Our target was a co-chaperone DjlA N-terminal domain-containing protein from Alphaproteobacteria: MFNSFFKKKIKNREKNISTLDENVFTIACILVEAALIDENFGSEEKKIITKIIKNNFKLNNIKEIQEVIERAVKSCKESSDLITFTRKIKQNWSIDKRIEVIEMLWKVCLVDGVLEPYEDMLIRRVSGLIYVDDKNRNIAKINALKKLDTYK

We started from this 66-residue minibinder: SRERFDRFWDRLRAAWDEISARVPPERLEEVRGFLFDSLRGAVRSGAHDDASVEAVIELARALADQ

Predicted complex (target, then binder):
């Protein structure tokens, strides 16, 4: 009994050390936050977030990405804690990676060409929590607009 | 409902412009966090009628005045 408990605990600990799956989920939670502003998470928001995650992490399995997004939606609806997710990014991610997070947020918020007040407040709150200054937040916005413009 | 949604956000933007002007720079994140969390809760629960919006704004004003 005691030895079985030890082996199970060690095995679970090893399963929980994958940083790629944790990073994908963290980004999904932050991006979903922007999409939930109108009470509904629709298919268009899901498509955009799926594309952003696919390209950022160079993933090919759309079904797995969408499953991560669905888990992120549940997490945001039940008990979203931006401080918990943003703390990991602040502590463990390079400044360039943190700026990329803000760029991804801009892409989600600006896809329709209109920035809602809630989206602006969200981007500013996340930027402050992950120590991205005003200059880099604005650079990330310009880069997001350039990349969205290529679809026009 | 779309008109109420747009009016809700316009009102909150105007309130934030007013409230943030009265908040010292070192307290901006505290007040923004409170307003953001309260706003997010109202939108997600569907409780963004005029009375709920005014209650959130009054709480944020009270926090700003501390």
């Amino acid at each position: 009994m005691f030895n079985s408990f030890f082996k199970k605990k060690i095995k679970n600990r090893e399963k929980n050390i994958s940083t790629l799956d944790e990073n994908v989920f963290t980004i999904a939670c932050i991006l979903v936050e922007a999409a939930l502003i109108d009470e509904n998470f629709g298919s268009e928001e899901k498509k955009i977030i799926t594309k952003i995650i696919k390209n950022n992490f160079k993933l090919n399995n759309i079904k797995e990405i969408q499953e991560v997004i669905e888990r992120a939606v549940k997490s945001c609806k039940e008990s979203s804690d931006l401080i918990t997710f943003t703390r990991k990014i602040k502590q463990n991610w390079s400044i360039d990676k943190r700026i990329e997070v803000i760029e991804m947020l801009w892409k989600v918020c600006l896809v329709d060409g209109v920035l809602e007040p809630y989206e602006d407040m969200l981007i500013r709150r996340v930027s402050g929590l992950i120590y991205v200054d005003d200059k880099n937040r604005n650079i990330a916005k310009i880069n997001a607009l350039k990349k969205l413009d290529t679809y026009k | 409902s779309r008109e109420r949604f747009d009016r809700f956000w316009d009102r909150l933007r105007a309130a934030w412009d007013e409230i943030s002007a009265r908040v010292p720079p070192e307290r901006l994140e505290e007040v923004r966090g409170f307003l953001f969390d309260s706003l997010r809760g109202a939108v997600r629960s569907g409780a963004h009628d005029d009375a709920s919006v005014e209650a959130v704004i009054e709480l944020a004003r009270a926090l700003a005045d501390q």

The site centred on a target helix carrying P117, Y118, M121 and L122, followed by the positively charged R124 and R125. Acidic target residues E33, D38 and E116 lay nearby, and the binder met this surface with its first two helices. Every structure and binding effect here was computed, and none was measured.

## Step 1: D37Q

We began on binder helix 2, where D37 formed a salt bridge with target R125. The glutamine variant was predicted to bind more weakly. It had no reliable bound pose, but losing the negative charge was a plausible cause.

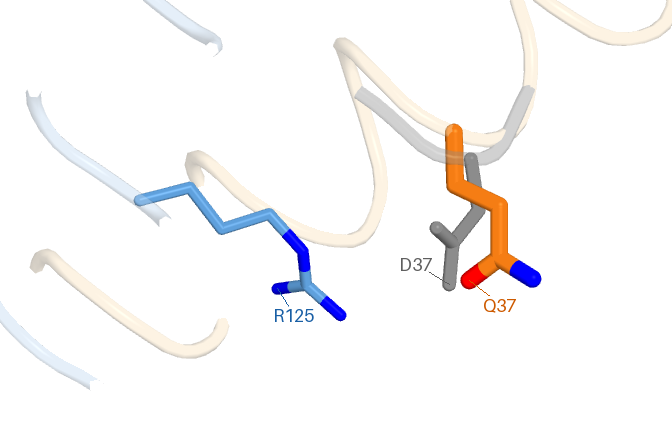
D37Q overlaid on the earlier pose beside target R125, with the old side chain gray, the new one orange and the target blue. Only one of the repeated predictions is pictured each time, with dashes for its possible hydrogen bonds; only those that persist from model to model count as bonds in the text.

## Step 2: G33E

One turn away, binder G33 only grazed target R125. With glutamate there, the design was predicted to bind more weakly, and no convincing complex emerged. Despite the complementary charge, there may have been too little room.

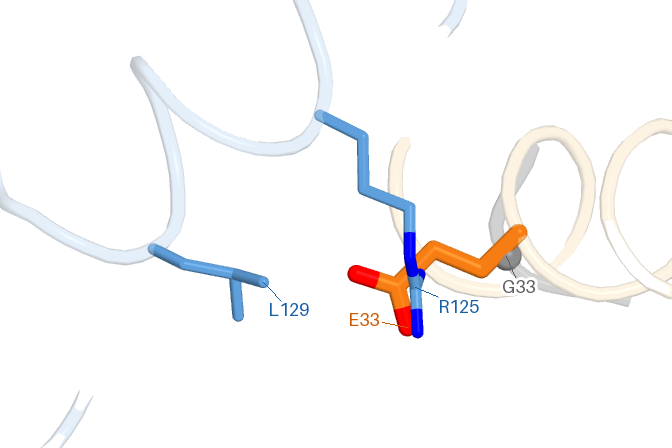
G33E overlaid on the earlier pose, with target R125 and L129.

## Step 3: R44I

Further along helix 2, binder R44 hydrogen-bonded to the backbone of target C76 and lay against K77. The isoleucine version was predicted to bind more weakly. Its placement was uncertain, though a short hydrocarbon side chain could not have supplied that hydrogen bond.

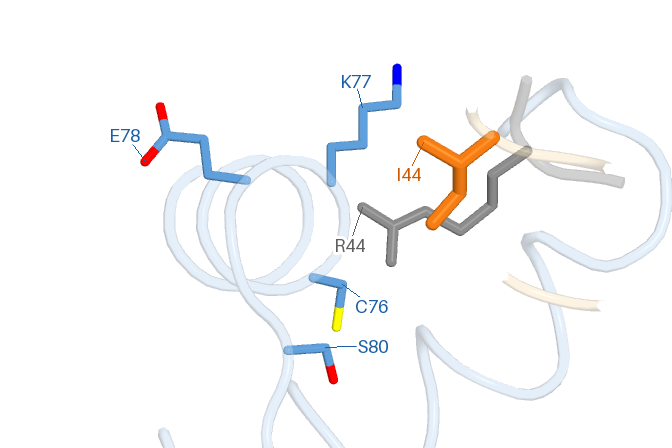
R44I overlaid on the earlier pose, with target C76, K77, E78 and S80.

## Step 4: R32E

Binder R32, on helix 2, rested against another arginine, target R124. Reversing its charge left predicted binding about the same, so the starting design stayed. Glutamate formed a salt bridge with R124 and touched target M121, but binder L35 lost its M121 contact, perhaps cancelling the gain.

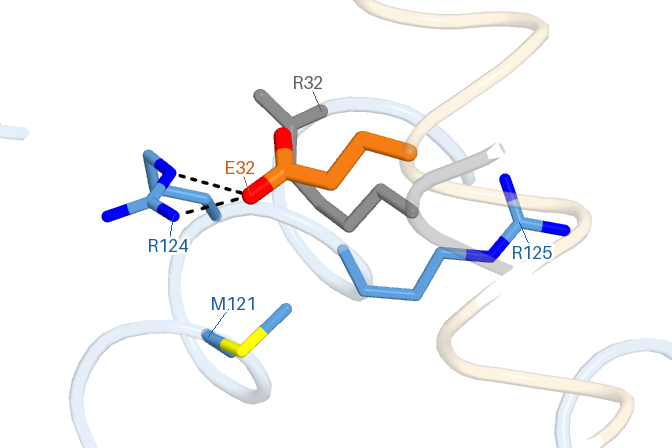
R32E with target M121, R124 and R125.

## Step 5: D37E

This substitution lengthened binder D37, the partner of target R125, while keeping its charge. The variant was predicted to bind more weakly and could not be placed with confidence. Charge alone apparently did not suffice, and aspartate's shorter reach may have mattered.

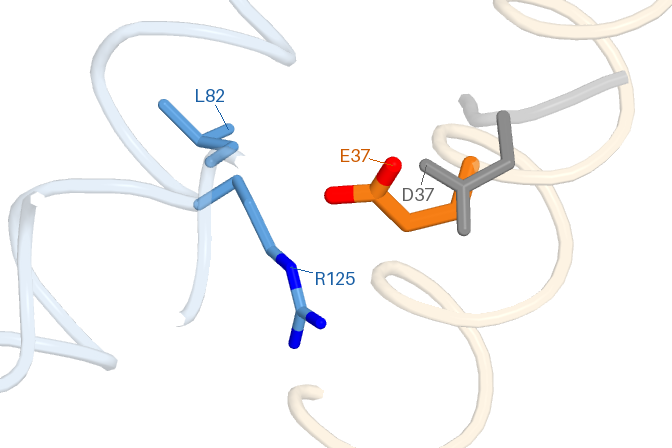
D37E with target L82 and R125.

## Step 6: F5L+L12G

Over on helix 1, binder F5 lay against target I37 and D38, while L12 had no lasting target contact. The pair was predicted to bind far more tightly and became the best design so far.

L5 kept the D38 contact, and G12 just brushed target M121. Binder W9 and R13 now reached M121, and D10 reached target P117. Smaller side chains may have let the helix settle closer, though we could not credit either substitution alone.

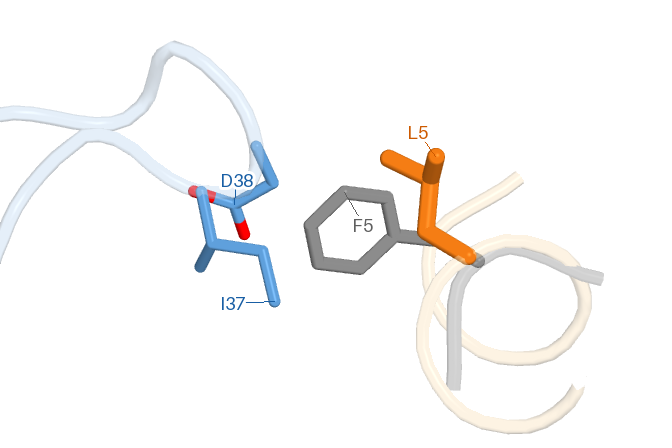
F5L with target I37 and D38, the old binder overlaid on the new pose.

## Step 7: R32E

In this new background, binder R32 still leaned on target R124. The glutamate variant was predicted to bind more tightly and was carried forward. E32 kept the contact and added a salt bridge, while binder D17 lost its own bridge to R124. Trading repulsion for attraction probably helped, but the benefit depended on the surrounding sequence.

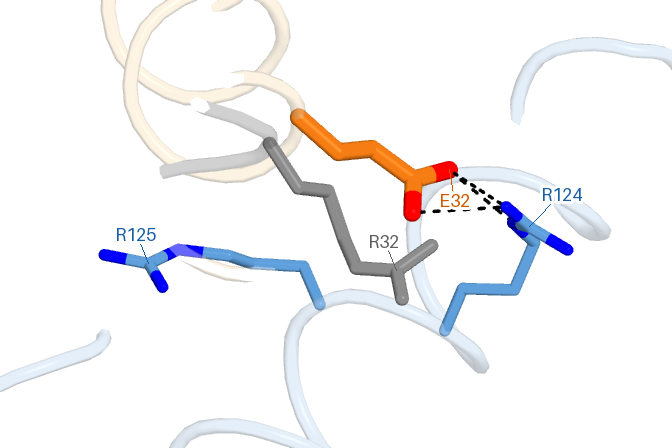
R32E with target R124 and R125.

## Step 8: R13E+G33E

Binder R13 lay against target P117 and M121, and G33 skimmed target R125. With glutamate at both positions, the design was predicted to bind far more weakly, leaving no trustworthy pose. G33E had already been unfavorable alone, and E13 may have added repulsion from nearby target D120.

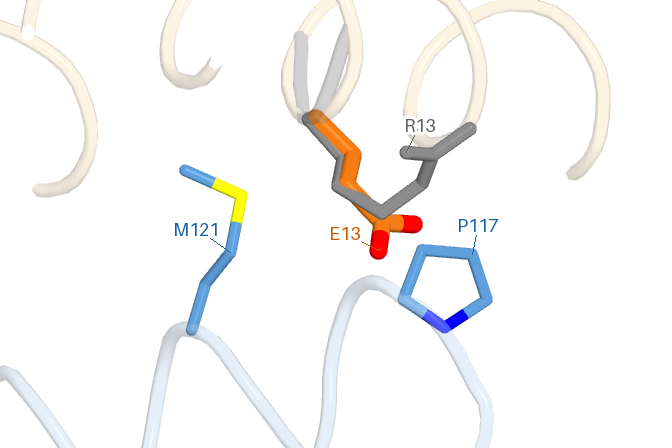
R13E overlaid on the earlier pose, with target P117 and M121.

## Step 9: F36W

Binder F36, on helix 2, nestled among target L82, Y118, M121, L122 and R125. Enlarging it gave a design predicted to bind more weakly. Tryptophan kept those neighbors, but binder E32 and D37 lost their salt bridges and R40 lost a hydrogen bond. The bigger ring probably shifted the interface, at a cost that new contacts from binder W16 and D17 did not repay.

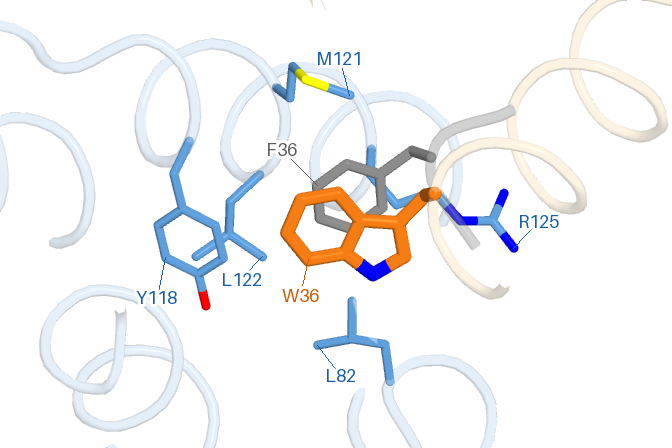
F36W with target L82, Y118, M121, L122 and R125.

## Step 10: R40M

Binder R40 formed a salt bridge with target E33 and hydrogen-bonded to S80. The methionine variant was predicted to bind more weakly. M40 rested on target I37, binder R44 took over the bridge, and binder F36 lost contact with target Y118. A nonpolar side chain seemed a poor replacement in this polar network.

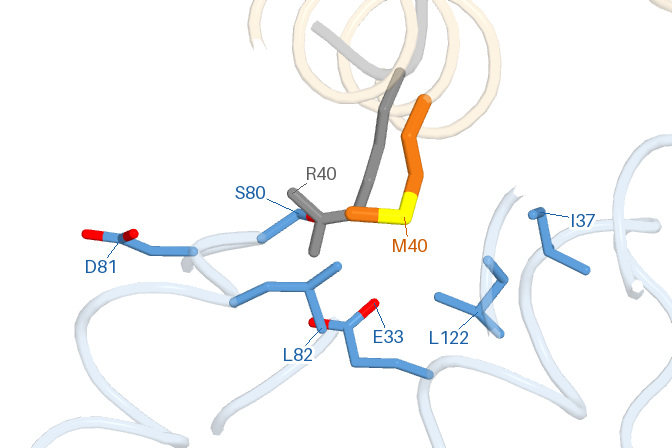
R40M with target E33, I37, S80, D81, L82 and L122.

## Step 11: L5Y+W9F+R13V

Along binder helix 1, L5 touched target I37 and D38, W9 covered P117, Y118 and M121, and R13 met P117 and M121. Together, the substitutions gave a design predicted to bind more weakly.

F9 and V13 kept the same partners, Y5 exchanged D38 for Y118, and binder R2 lost a salt bridge to D38. Looser contact around D38 may have contributed, but no single substitution could be blamed.

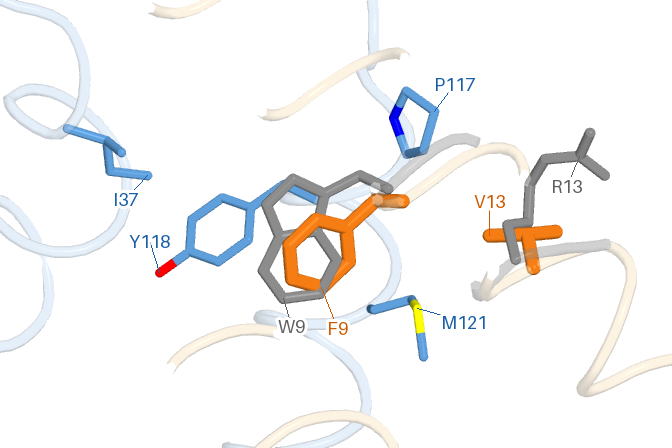
W9F+R13V with target I37, P117, Y118 and M121.

## Step 12: D37N

Here binder D37, bridged to target R125, became a neutral residue of similar size. This design was predicted to bind more weakly. Asparagine hardly reached R125, and binder R2 and E32 also lost salt bridges, although D17 gained one. Alongside the glutamine and glutamate results, this suggested that both charge and length mattered.

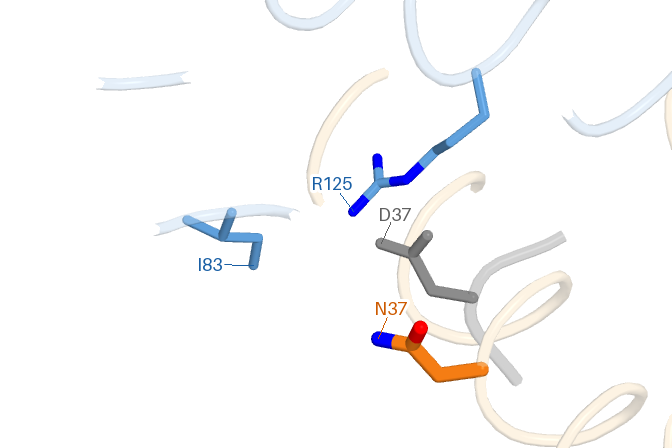
D37N with target I83 and R125.

## Step 13: D6R

On helix 1, binder D6 sat close to target E116, another acid. The arginine variant was predicted to bind more tightly and became the best design so far. R6 formed a salt bridge with E116, and binder R13 gained contact with target D120. Relief of like-charge repulsion was the likely reason.

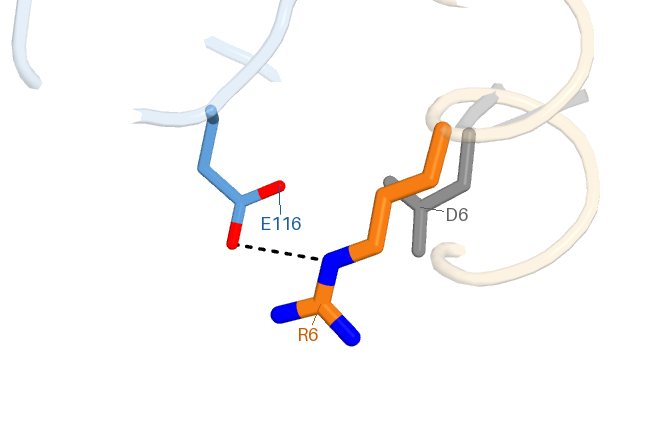
D6R with target E116.

## Step 14: R6H+D10A+E32S

Binder R6 and E32 formed salt bridges with target E116 and R124, respectively, while binder D10 touched target P117. With all three replaced, the design was predicted to bind more tightly, and the set was kept.

H6 hydrogen-bonded to E116 and joined A10 against P117. S32 made no stable contact and binder L39 slipped from target M121, but binder W16 now lay across M121, R124 and R125. This packing may have outweighed the lost bridges, though the individual contributions remained unresolved.

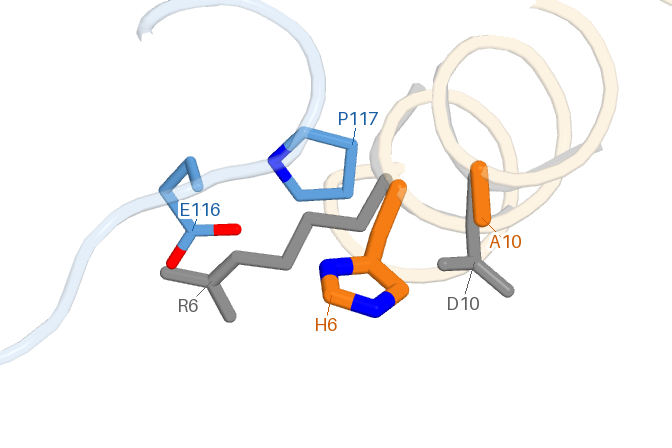
R6H+D10A with target E116 and P117.

## Step 15: R2E+L39Y

Binder R2, on helix 1, lightly touched target I37 and D38, and L39, on helix 2, grazed target M121. The double variant was predicted to bind far more weakly. Neither new residue held a target contact, which hardly explained so large an effect. Repulsion from D38 or crowding by tyrosine remained guesses.

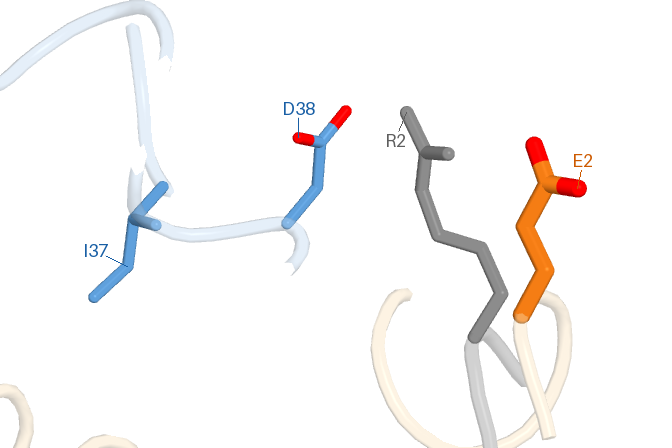
R2E with target I37 and D38.

## Step 16: R13D

Binder R13 lay along target P117, D120 and M121, forming a salt bridge with D120. With aspartate, the design was predicted to bind more weakly. D13 still touched M121 and bridged to target R124, but its negative charge sat near D120, which probably outweighed that gain.

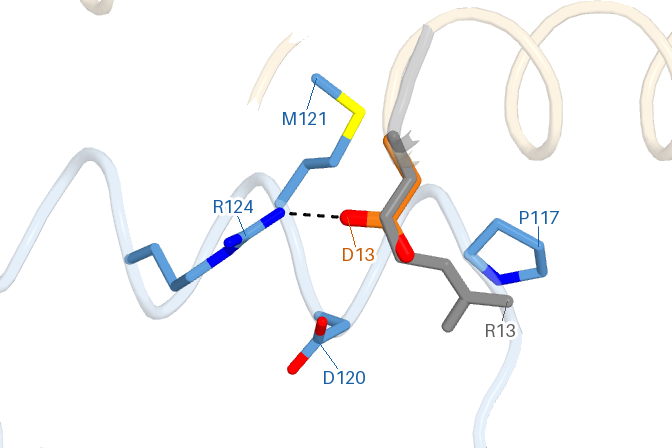
R13D with target P117, D120, M121 and R124.

## What the predictions favored

The best design overall came from step 14. It carried F5L+D6H+D10A+L12G+R32S and was predicted to bind far more tightly than the start, with a confidently modelled interface.

Its sequence was: SRERLHRFWARGRAAWDEISARVPPERLEEVSGFLFDSLRGAVRSGAHDDASVEAVIELARALADQ

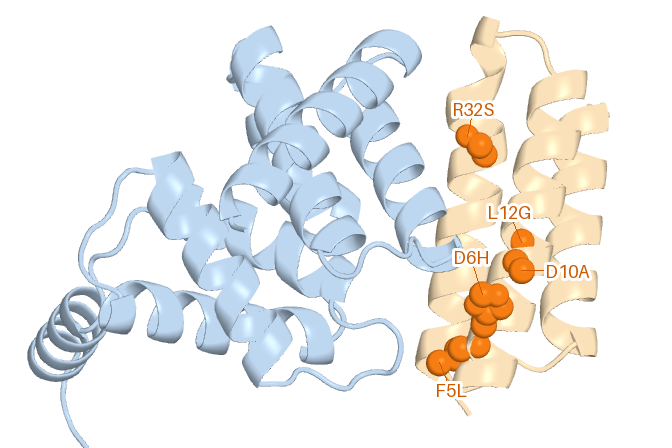
The final complex, with the target pale blue, the binder pale orange and side chains that differ from the start as orange spheres.

So what did this target want from a binder? The predictions favored aromatic side chains, binder W9, W16 and F36, gathered around target M121, with phenylalanine preferred to tryptophan at 36. Around them they favored matched polar partners: a short acid at binder 37 for target R125, and arginines at binder 13, 40 and 44 for target D120, E33 and the C76 backbone. Binder D17 and E29 also paired with the target's arginines.

Facing target E116, the models preferred a hydrogen-bond donor at binder position 6. Leucine at 5 and glycine at 12 were favored as a pair, and H6, A10 and S32 as a set. The predictions argued against acids at binder 6 or 13, glutamate in place of G33, nonpolar replacements at 40 or 44, R2E+L39Y, and even conservative changes to D37.